Design review of a minibinder against a Zn-ribbon domain-containing OB-fold protein

An exposed β-strand edge poses a mixed chemical problem: its backbone needs hydrogen-bond partners, while the side chains around it range from nonpolar to charged. The target here, a Zn-ribbon domain-containing OB-fold protein from Actinomycetes, presents such an edge, set among valines, tyrosines and arginines. Every structure and binding outcome described here is computed rather than measured.

Target sequence: MTYAPTSNATPQNLPDVTDPATAAFWEAAREHRLLAQKCDACGDLRYPATEICPRCWSDSQSWVPIAPTGELYSYVVYHRALDPSMKDEIPYVVGRVLTDDGVVFTVRLDVEPDEARVGMRLVASWNDVTDAVTLLRFAAP

Starting binder, 64 residues: GVERFRKTEYVVDPFIGVKIKDFTLESLDWILDEAENYEYASIDFDDDGNLVVLFKLKEEDINQ

Co-folded model of the target and the binder:
């Protein structure tokens, strides 16, 4: 199962950190380091992982560190828990974060709804859910 | 690619509301894309219990 920013971190909702396609990302997350996938042919940085580069169709890629800083590009405030696991978390914010390296992440924000605004600066924040799983969020510096 | 839900738009200044029949992860992507044209989006229920997305108009659009 992939990471879903609209679900709480219950055992059923956690990412499979052993999936070879994404294991490097989750290993780095445990160390609070942010990675993105890089196309070895054209240099495009991306997330989530894909087998084929969407820009040039290369099948060669590597994981590289990127700056854990960026800006809020767009966001939605959930006033209702569409996933029952989120019922104690409303209201919560999910946003698109454009990192300074140009990679977009869609993640839950550790930002209050009335403080969120497009263009605000954000830094990666880390939710250490278990010994094996750390989830990415973004928060105000 | 959001053909899987029909939207019915209405205006409640300073918001535009869209009724959503089906909510999915594809719907989230659409909402976040559309929110770029607004200040932000929010998700709630209306008085009839329908799932709605409210897009807050940008300041320059409120005085039309």
């Amino acid at each position: 199962m992939t990471y879903a920013p609209t679900s709480n971190a219950t055992p059923q909702n956690l990412p499979d950190v052993t999936d070879p396609a994404t294991a490097a990302f989750w290993e780095a997350a445990r160390e609070h380091r942010l990675l993105a996938q890089k196309c070895d042919a054209c240099g495009d940085l991306r997330y989530p992982a894909t087998e084929i580069c969407p820009r040039c169709w290369s099948d060669s890629q590597s994981w590289v560190p990127i700056a854990p800083t960026g800006e809020l590009y767009s966001y939605v405030v959930y006033h209702r828990a569409l996933d029952p696991s989120m019922k104690d978390e409303i209201p919560y914010v999910v946003g698109r974060v454009l990192t300074d390296d140009g990679v977009v992440f869609t993640v839950r924000l550790d930002v209050e709804p009335d403080e969120a605004r497009v263009g605000m600066r954000l830094v990666a924040s880390w939710n250490d859910v278990t010994d094996a799983v750390t989830l990415l969020r973004f928060a105000a510096p | 690619g959001v053909e899987r839900f029909r939207k019915t738009e209405y205006v409640v200044d300073p918001f535009i509301g869209v009724k959503i029949k089906d909510f999915t992860l594809e719907s989230l992507d659409w909402i976040l894309d559309e929110a770029e044209n607004y200040e932000y989006a929010s998700i709630d229920f209306d008085d009839d219990g329908n799932l709605v997305v409210l897009f807050k108009l940008k300041e320059e659009d409120i005085n039309q």

The binder's second strand pairs with this edge, Ala41 making backbone hydrogen bonds to target Tyr75 and Val77, and Ile43 to target Val77 and His79. Its second helix lies alongside, setting Ile31 and Leu32 against target Val76 while Asp29 and Asp33 form salt bridges to target Arg96. Each variant is made from, and compared with, the working design, meaning the best one so far.

The predicted effect of methionine in place of binder Ala41 is a large reduction in binding. Alanine rests its methyl group against target Val76 while its backbone pairs with the target strand. With methionine, the binder cannot be placed reliably on the target, which suggests that a long side chain has no room here.

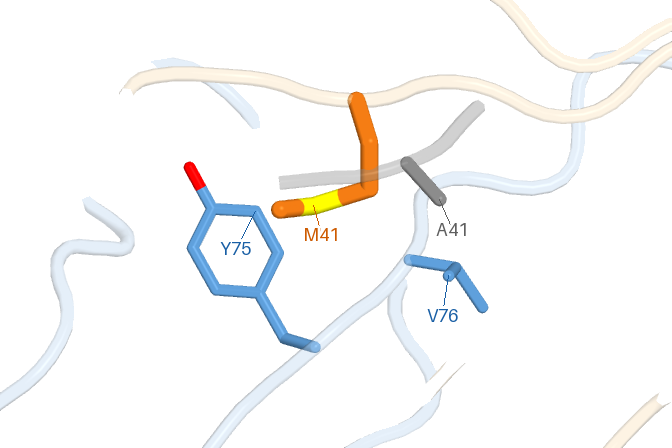
Methionine (orange) in place of binder Ala41 (gray), with target Tyr75 and Val76 in blue. Throughout, dashed lines are the polar contacts of just the one model drawn; the description keeps to bonds found in a majority of the models.

With lysine in place of binder Pro14, modelled binding stays about level. Neither residue keeps any lasting contact with the target from this loop, so the added charge probably faces solvent. Proline stays.

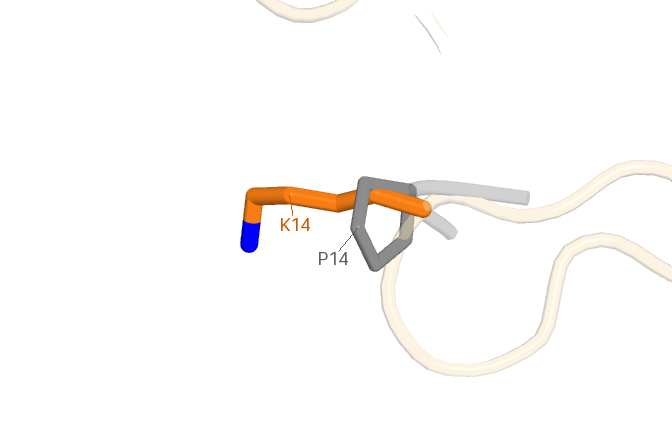
Lysine in place of binder Pro14, with no target residue near enough to show.

With aspartate in place of binder Ser42, the computed interaction is severely undermined. Serine lies against target Val77, whereas aspartate meets target His79 and hydrogen-bonds to it. One possible reading is that the new bond does not repay the cost of stripping water from a carboxylate beside the paired strands.

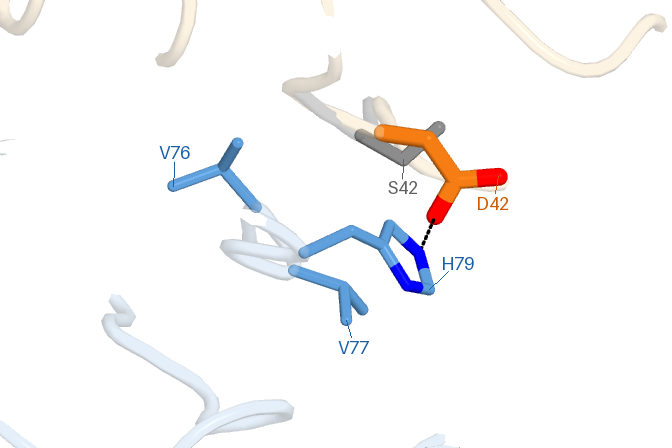
Aspartate in place of binder Ser42, beside target Val76, Val77 and His79.

The next variant carries histidine in place of binder Tyr40, and it is predicted to bind more tightly than the working design. Tyrosine leans on target Tyr75; histidine keeps that contact and adds a hydrogen bond to the same residue. A smaller, polar ring plausibly suits this end of the strand, although binder Ser42 draws away from target Val77. His40 is carried forward.

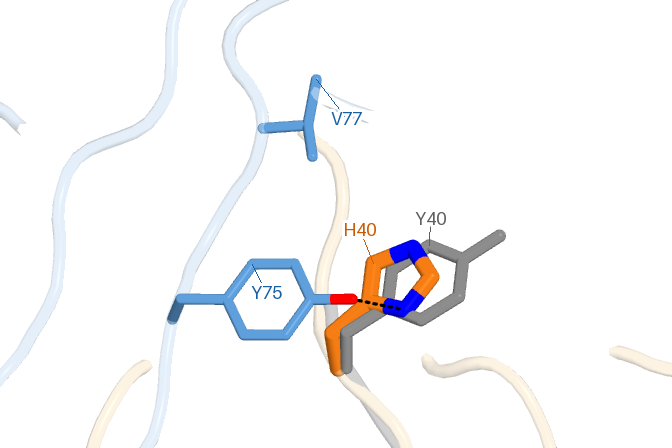
Histidine in place of binder Tyr40, with target Tyr75 and Val77.

Valine in place of Ala41, within the binder's pairing strand, strongly disfavors binding in the prediction. Alanine's backbone bonds and its fit against target Val76 give way to a complex with no dependable arrangement. Valine is normally at home in strands, so crowding is a likelier cause than backbone preference.

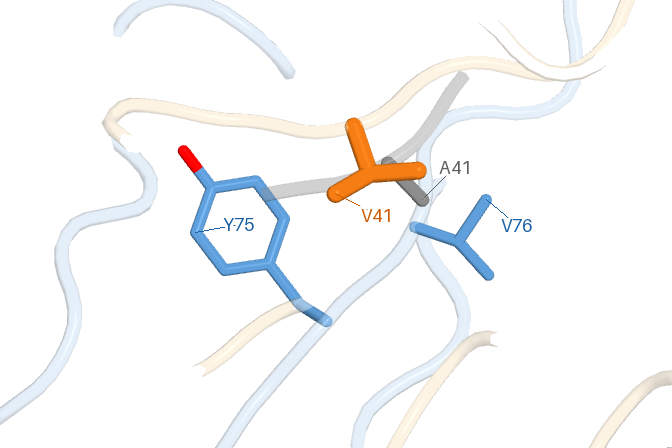
Valine in place of binder Ala41, facing target Tyr75 and Val76.

The computed effect of methionine in place of binder Ala41, now alongside His40, is a large reduction in binding. Once more, no trustworthy docking replaces the close fit of alanine against target Val76. The neighboring histidine apparently does nothing to make room.

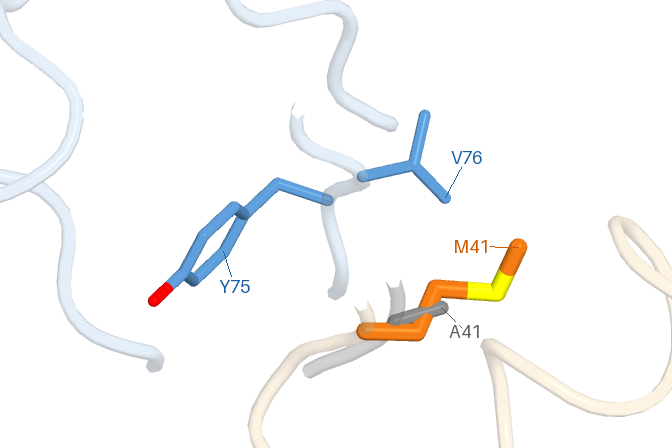
Methionine in place of Ala41 in the His40 binder, with target Tyr75 and Val76.

With tryptophan in place of binder Leu32, predicted binding falls. Leucine nestles among target Tyr75, Val76 and Arg96, and makes a backbone hydrogen bond to target Ser74. Tryptophan also reaches target Val94, Gly95 and Thr106, and binder Glu36 gains a hydrogen bond to target Tyr73, but the Ser74 bond disappears. So do the salt bridge from binder Asp29 to target Arg96 and the contacts of binder Phe23 with target Tyr78 and binder Ile31 with target Val76. The large ring seems to win its contacts by displacing its neighbors.

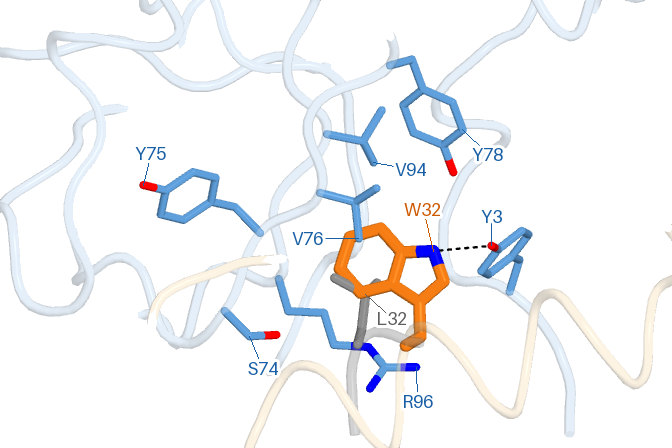
Tryptophan in place of binder Leu32, among target residues including Ser74, Tyr75, Val76, Val94 and Arg96.

With valine in place of binder Leu32, the modelled interaction is badly undermined. The binder no longer has a well-defined position on the target. Valine may be too short to fill leucine's space between target Val76 and Arg96, and its branching near the backbone is less suited to a helix.

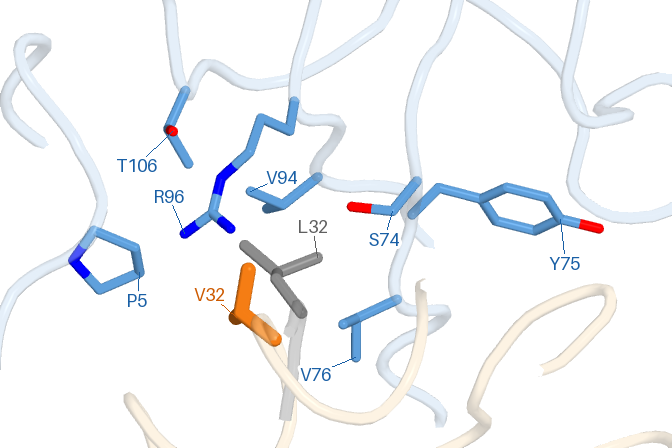
Valine in place of binder Leu32, near target residues including Ser74, Tyr75, Val76 and Arg96.

The variant with tyrosine in place of binder Ile43 is expected to bind far more loosely than the working design. Isoleucine fits against target Val76 and Tyr78 while its backbone bonds to target Val77 and His79. Tyrosine yields no reliable complex, perhaps because its rigid ring and hydroxyl cannot fit there while the strands stay paired.

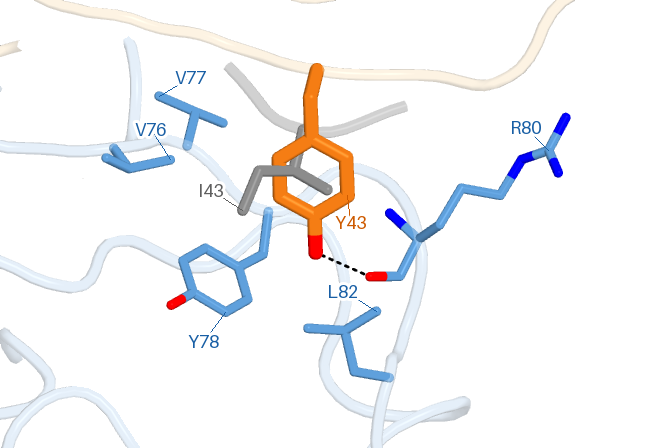
Tyrosine in place of binder Ile43, with target Val76, Val77, Tyr78, Arg80 and Leu82.

Leucine in place of His40, in the binder's second strand, strongly disfavors predicted binding. Histidine both touches and hydrogen-bonds to target Tyr75, whereas the leucine variant's placement is too uncertain to read contacts from. Since tyrosine supports a complex without that bond, the loss of a flat aromatic ring may matter as well as the loss of polarity.

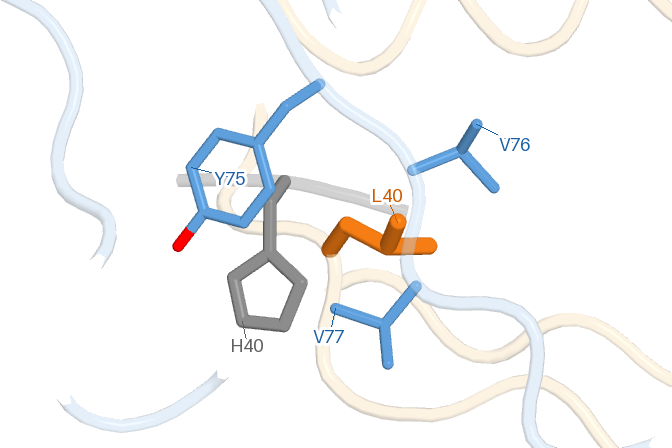
Leucine in place of binder His40, overlaid on the earlier design's pose, with target Tyr75, Val76 and Val77.

The modelled effect of leucine in place of binder Asp44 is a large reduction in binding. Aspartate lies against target His79 and forms a salt bridge with target Arg80; leucine only grazes them. The side chains have similar shapes, which points to the negative charge as what this target loop favors.

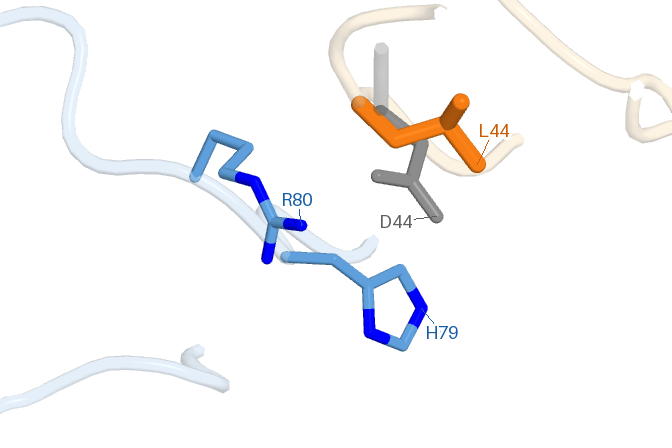
Leucine in place of binder Asp44, next to target His79 and Arg80.

With threonine in place of binder Ala35, computed binding falls steeply. Alanine, in the second helix, just brushes target Ser74 and Tyr75, while threonine presses against Ser74. The added contact may amount to crowding, and threonine is also a poorer helix former.

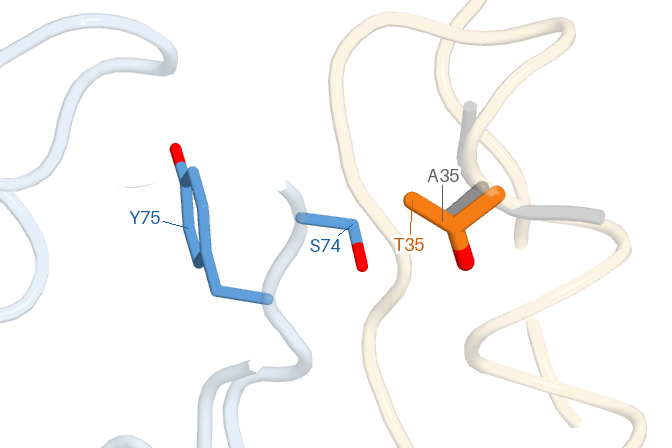
Threonine in place of binder Ala35, opposite target Ser74 and Tyr75.

With methionine in place of binder Ile43, the predicted interaction is greatly undermined. Methionine keeps the backbone bonds and the contacts with target Val76 and Tyr78, and even reaches target Leu82, so the contacts do not explain the loss. Isoleucine's stiffer, strand-favoring side chain may be what counts.

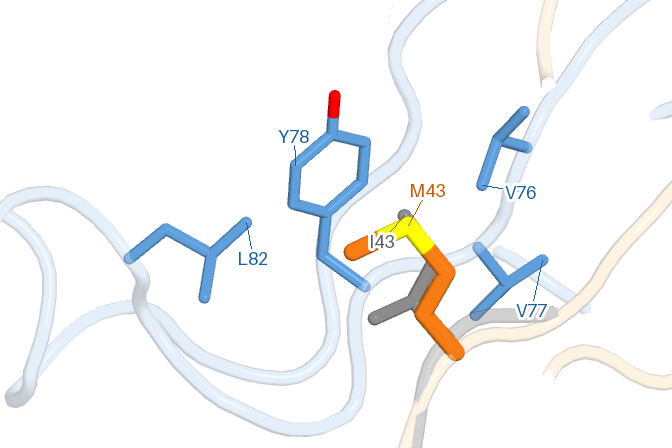
Methionine in place of binder Ile43, with target Val76, Val77, Tyr78 and Leu82.

Tyrosine in place of binder Ser42 gives a variant modelled as a looser binder than the working design. Serine now only skims target Val76, Val77 and His79, while tyrosine settles against His79. As with aspartate, more contact with that histidine brings no benefit, suggesting that a small, neutral residue fits better.

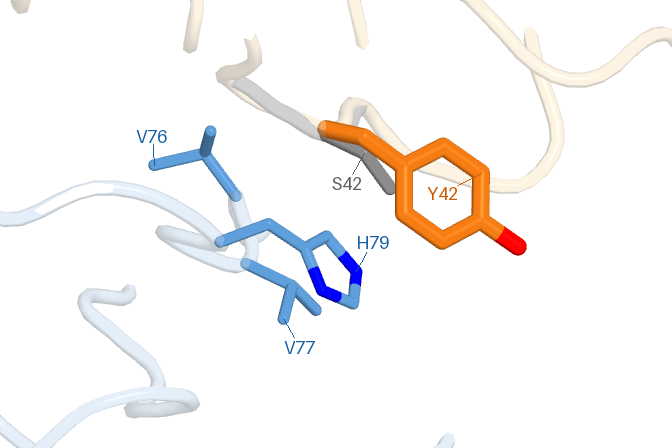
Tyrosine in place of binder Ser42, beside target Val76, Val77 and His79.

Glycine in place of Glu36, within the binder's second helix, strongly disfavors computed binding. In the working design, glutamate lies along target Tyr73 and forms a salt bridge with target Arg96. Glycine offers only a glancing contact with target Ser74, and its flexibility may also loosen the helix.

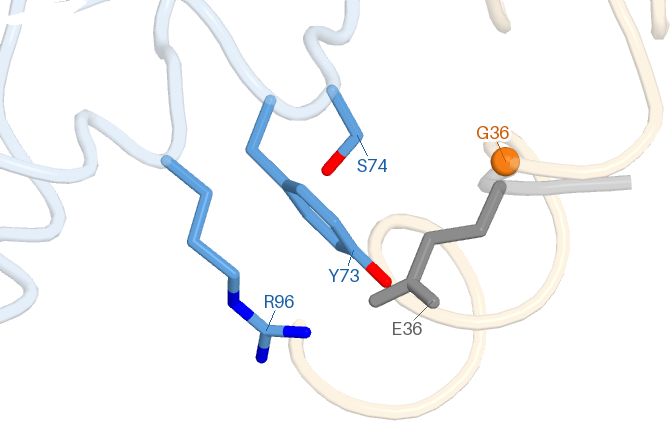
Glycine in place of binder Glu36, with target Tyr73, Ser74 and Arg96.

The predicted effect of leucine in place of binder Phe23 is about neutral. Either loop residue covers target Tyr78 and Leu82, so this patch appears to accept nonpolar bulk without needing a ring. Phenylalanine is retained.

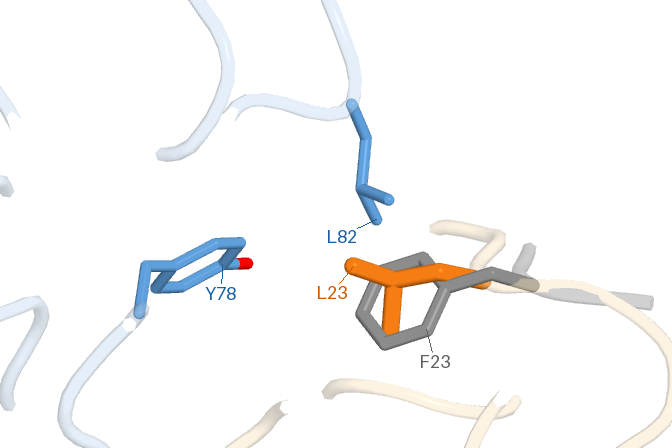
Leucine in place of binder Phe23, against target Tyr78 and Leu82.

With isoleucine in place of binder Val2, expected binding stays roughly level. Neither residue engages the target steadily from this spot near the amino terminus, and the mutation is not carried forward.

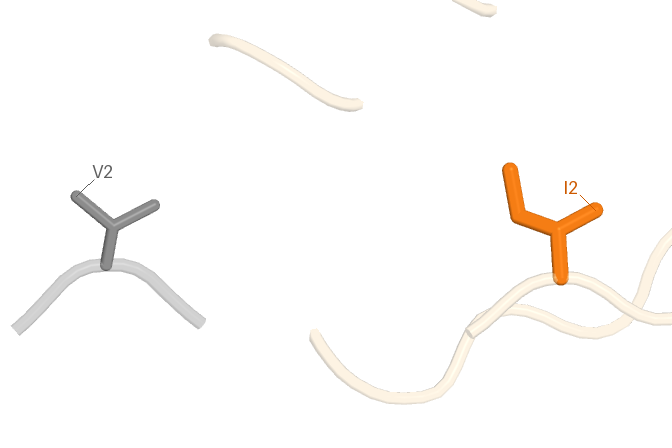
Isoleucine in place of binder Val2, with the old binder overlaid on the new pose and no target residue in range.

With isoleucine in place of binder Leu25, the modelled interaction is essentially undisturbed. The position lies early in the second helix, where neither isomer holds a persistent contact with the target. The working design keeps leucine.

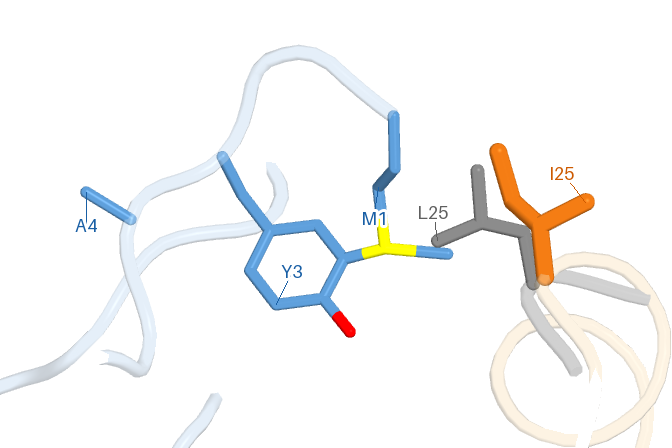
Isoleucine in place of binder Leu25, with target Met1, Tyr3 and Ala4.

The variant with proline in place of binder Leu25 is predicted to bind more tightly than the working design. Proline, like leucine, has no stable contact with the target, so direct contacts do not explain the gain. Further along the helix, binder Glu36 exchanges its salt bridge with target Arg96 for a hydrogen bond to target Tyr73. Proline often suits the first turn of a helix, and it may fix the backbone in a way that leucine and isoleucine do not. Pro25 is kept.

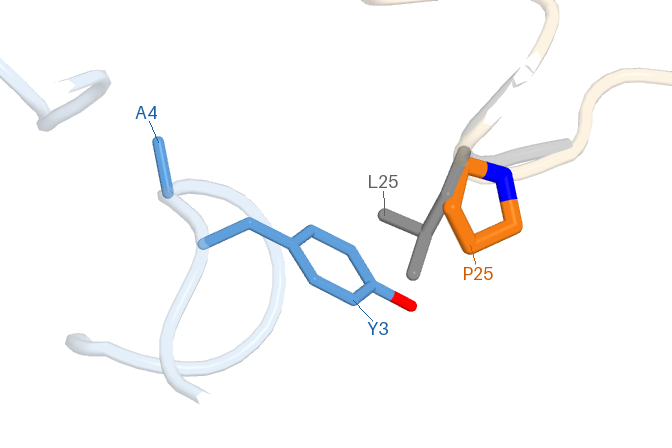
Proline in place of binder Leu25, with target Tyr3 and Ala4.

The best design overall combines histidine in place of Tyr40 with proline in place of Leu25. It is predicted to bind better than the starting design, and its interface is modelled with confidence.

Final binder: GVERFRKTEYVVDPFIGVKIKDFTPESLDWILDEAENYEHASIDFDDDGNLVVLFKLKEEDINQ

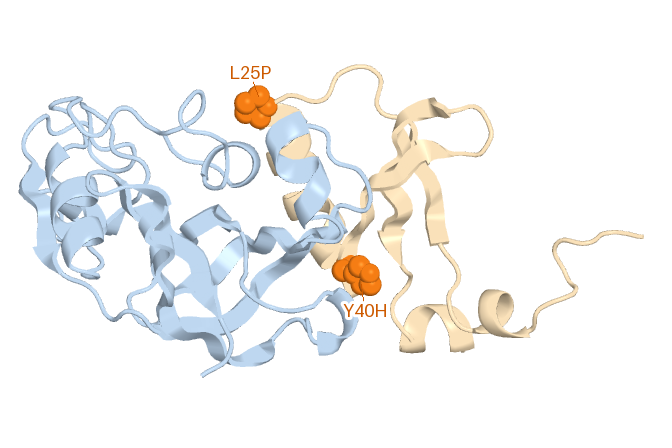
The whole final complex, with the target pale blue, the binder pale orange, and binder Pro25 and His40 as orange spheres.

Against this target, the predictions favor a binder strand paired closely with the edge from target Tyr75 to His79. Along that binder strand, they prefer a hydrogen-bonding ring, histidine, at position 40, alanine at 41, small and neutral serine at 42, isoleucine at 43, and aspartate at 44 to meet target Arg80.

In the adjoining binder helix, they favor leucine at 32 against target Val76 and Arg96, alanine at 35, glutamate at 36 beside target Tyr73, and proline at 25, probably for its backbone shape. Binder Asp29 and Asp33 complement target Arg96, though no variant tests them. Phenylalanine or leucine serves at binder position 23, near target Leu82.

The changes to avoid, by these predictions, are extra bulk at binder positions 35, 41 and 42, a larger or smaller residue at 32, a flexible or aromatic replacement at 43, and loss of the ring at 40 or the acidic side chains at 36 and 44. Several variants gain contacts yet lose predicted binding, so a side chain's fit within the paired strand and its supporting helix appears to matter more than how much of the target it reaches.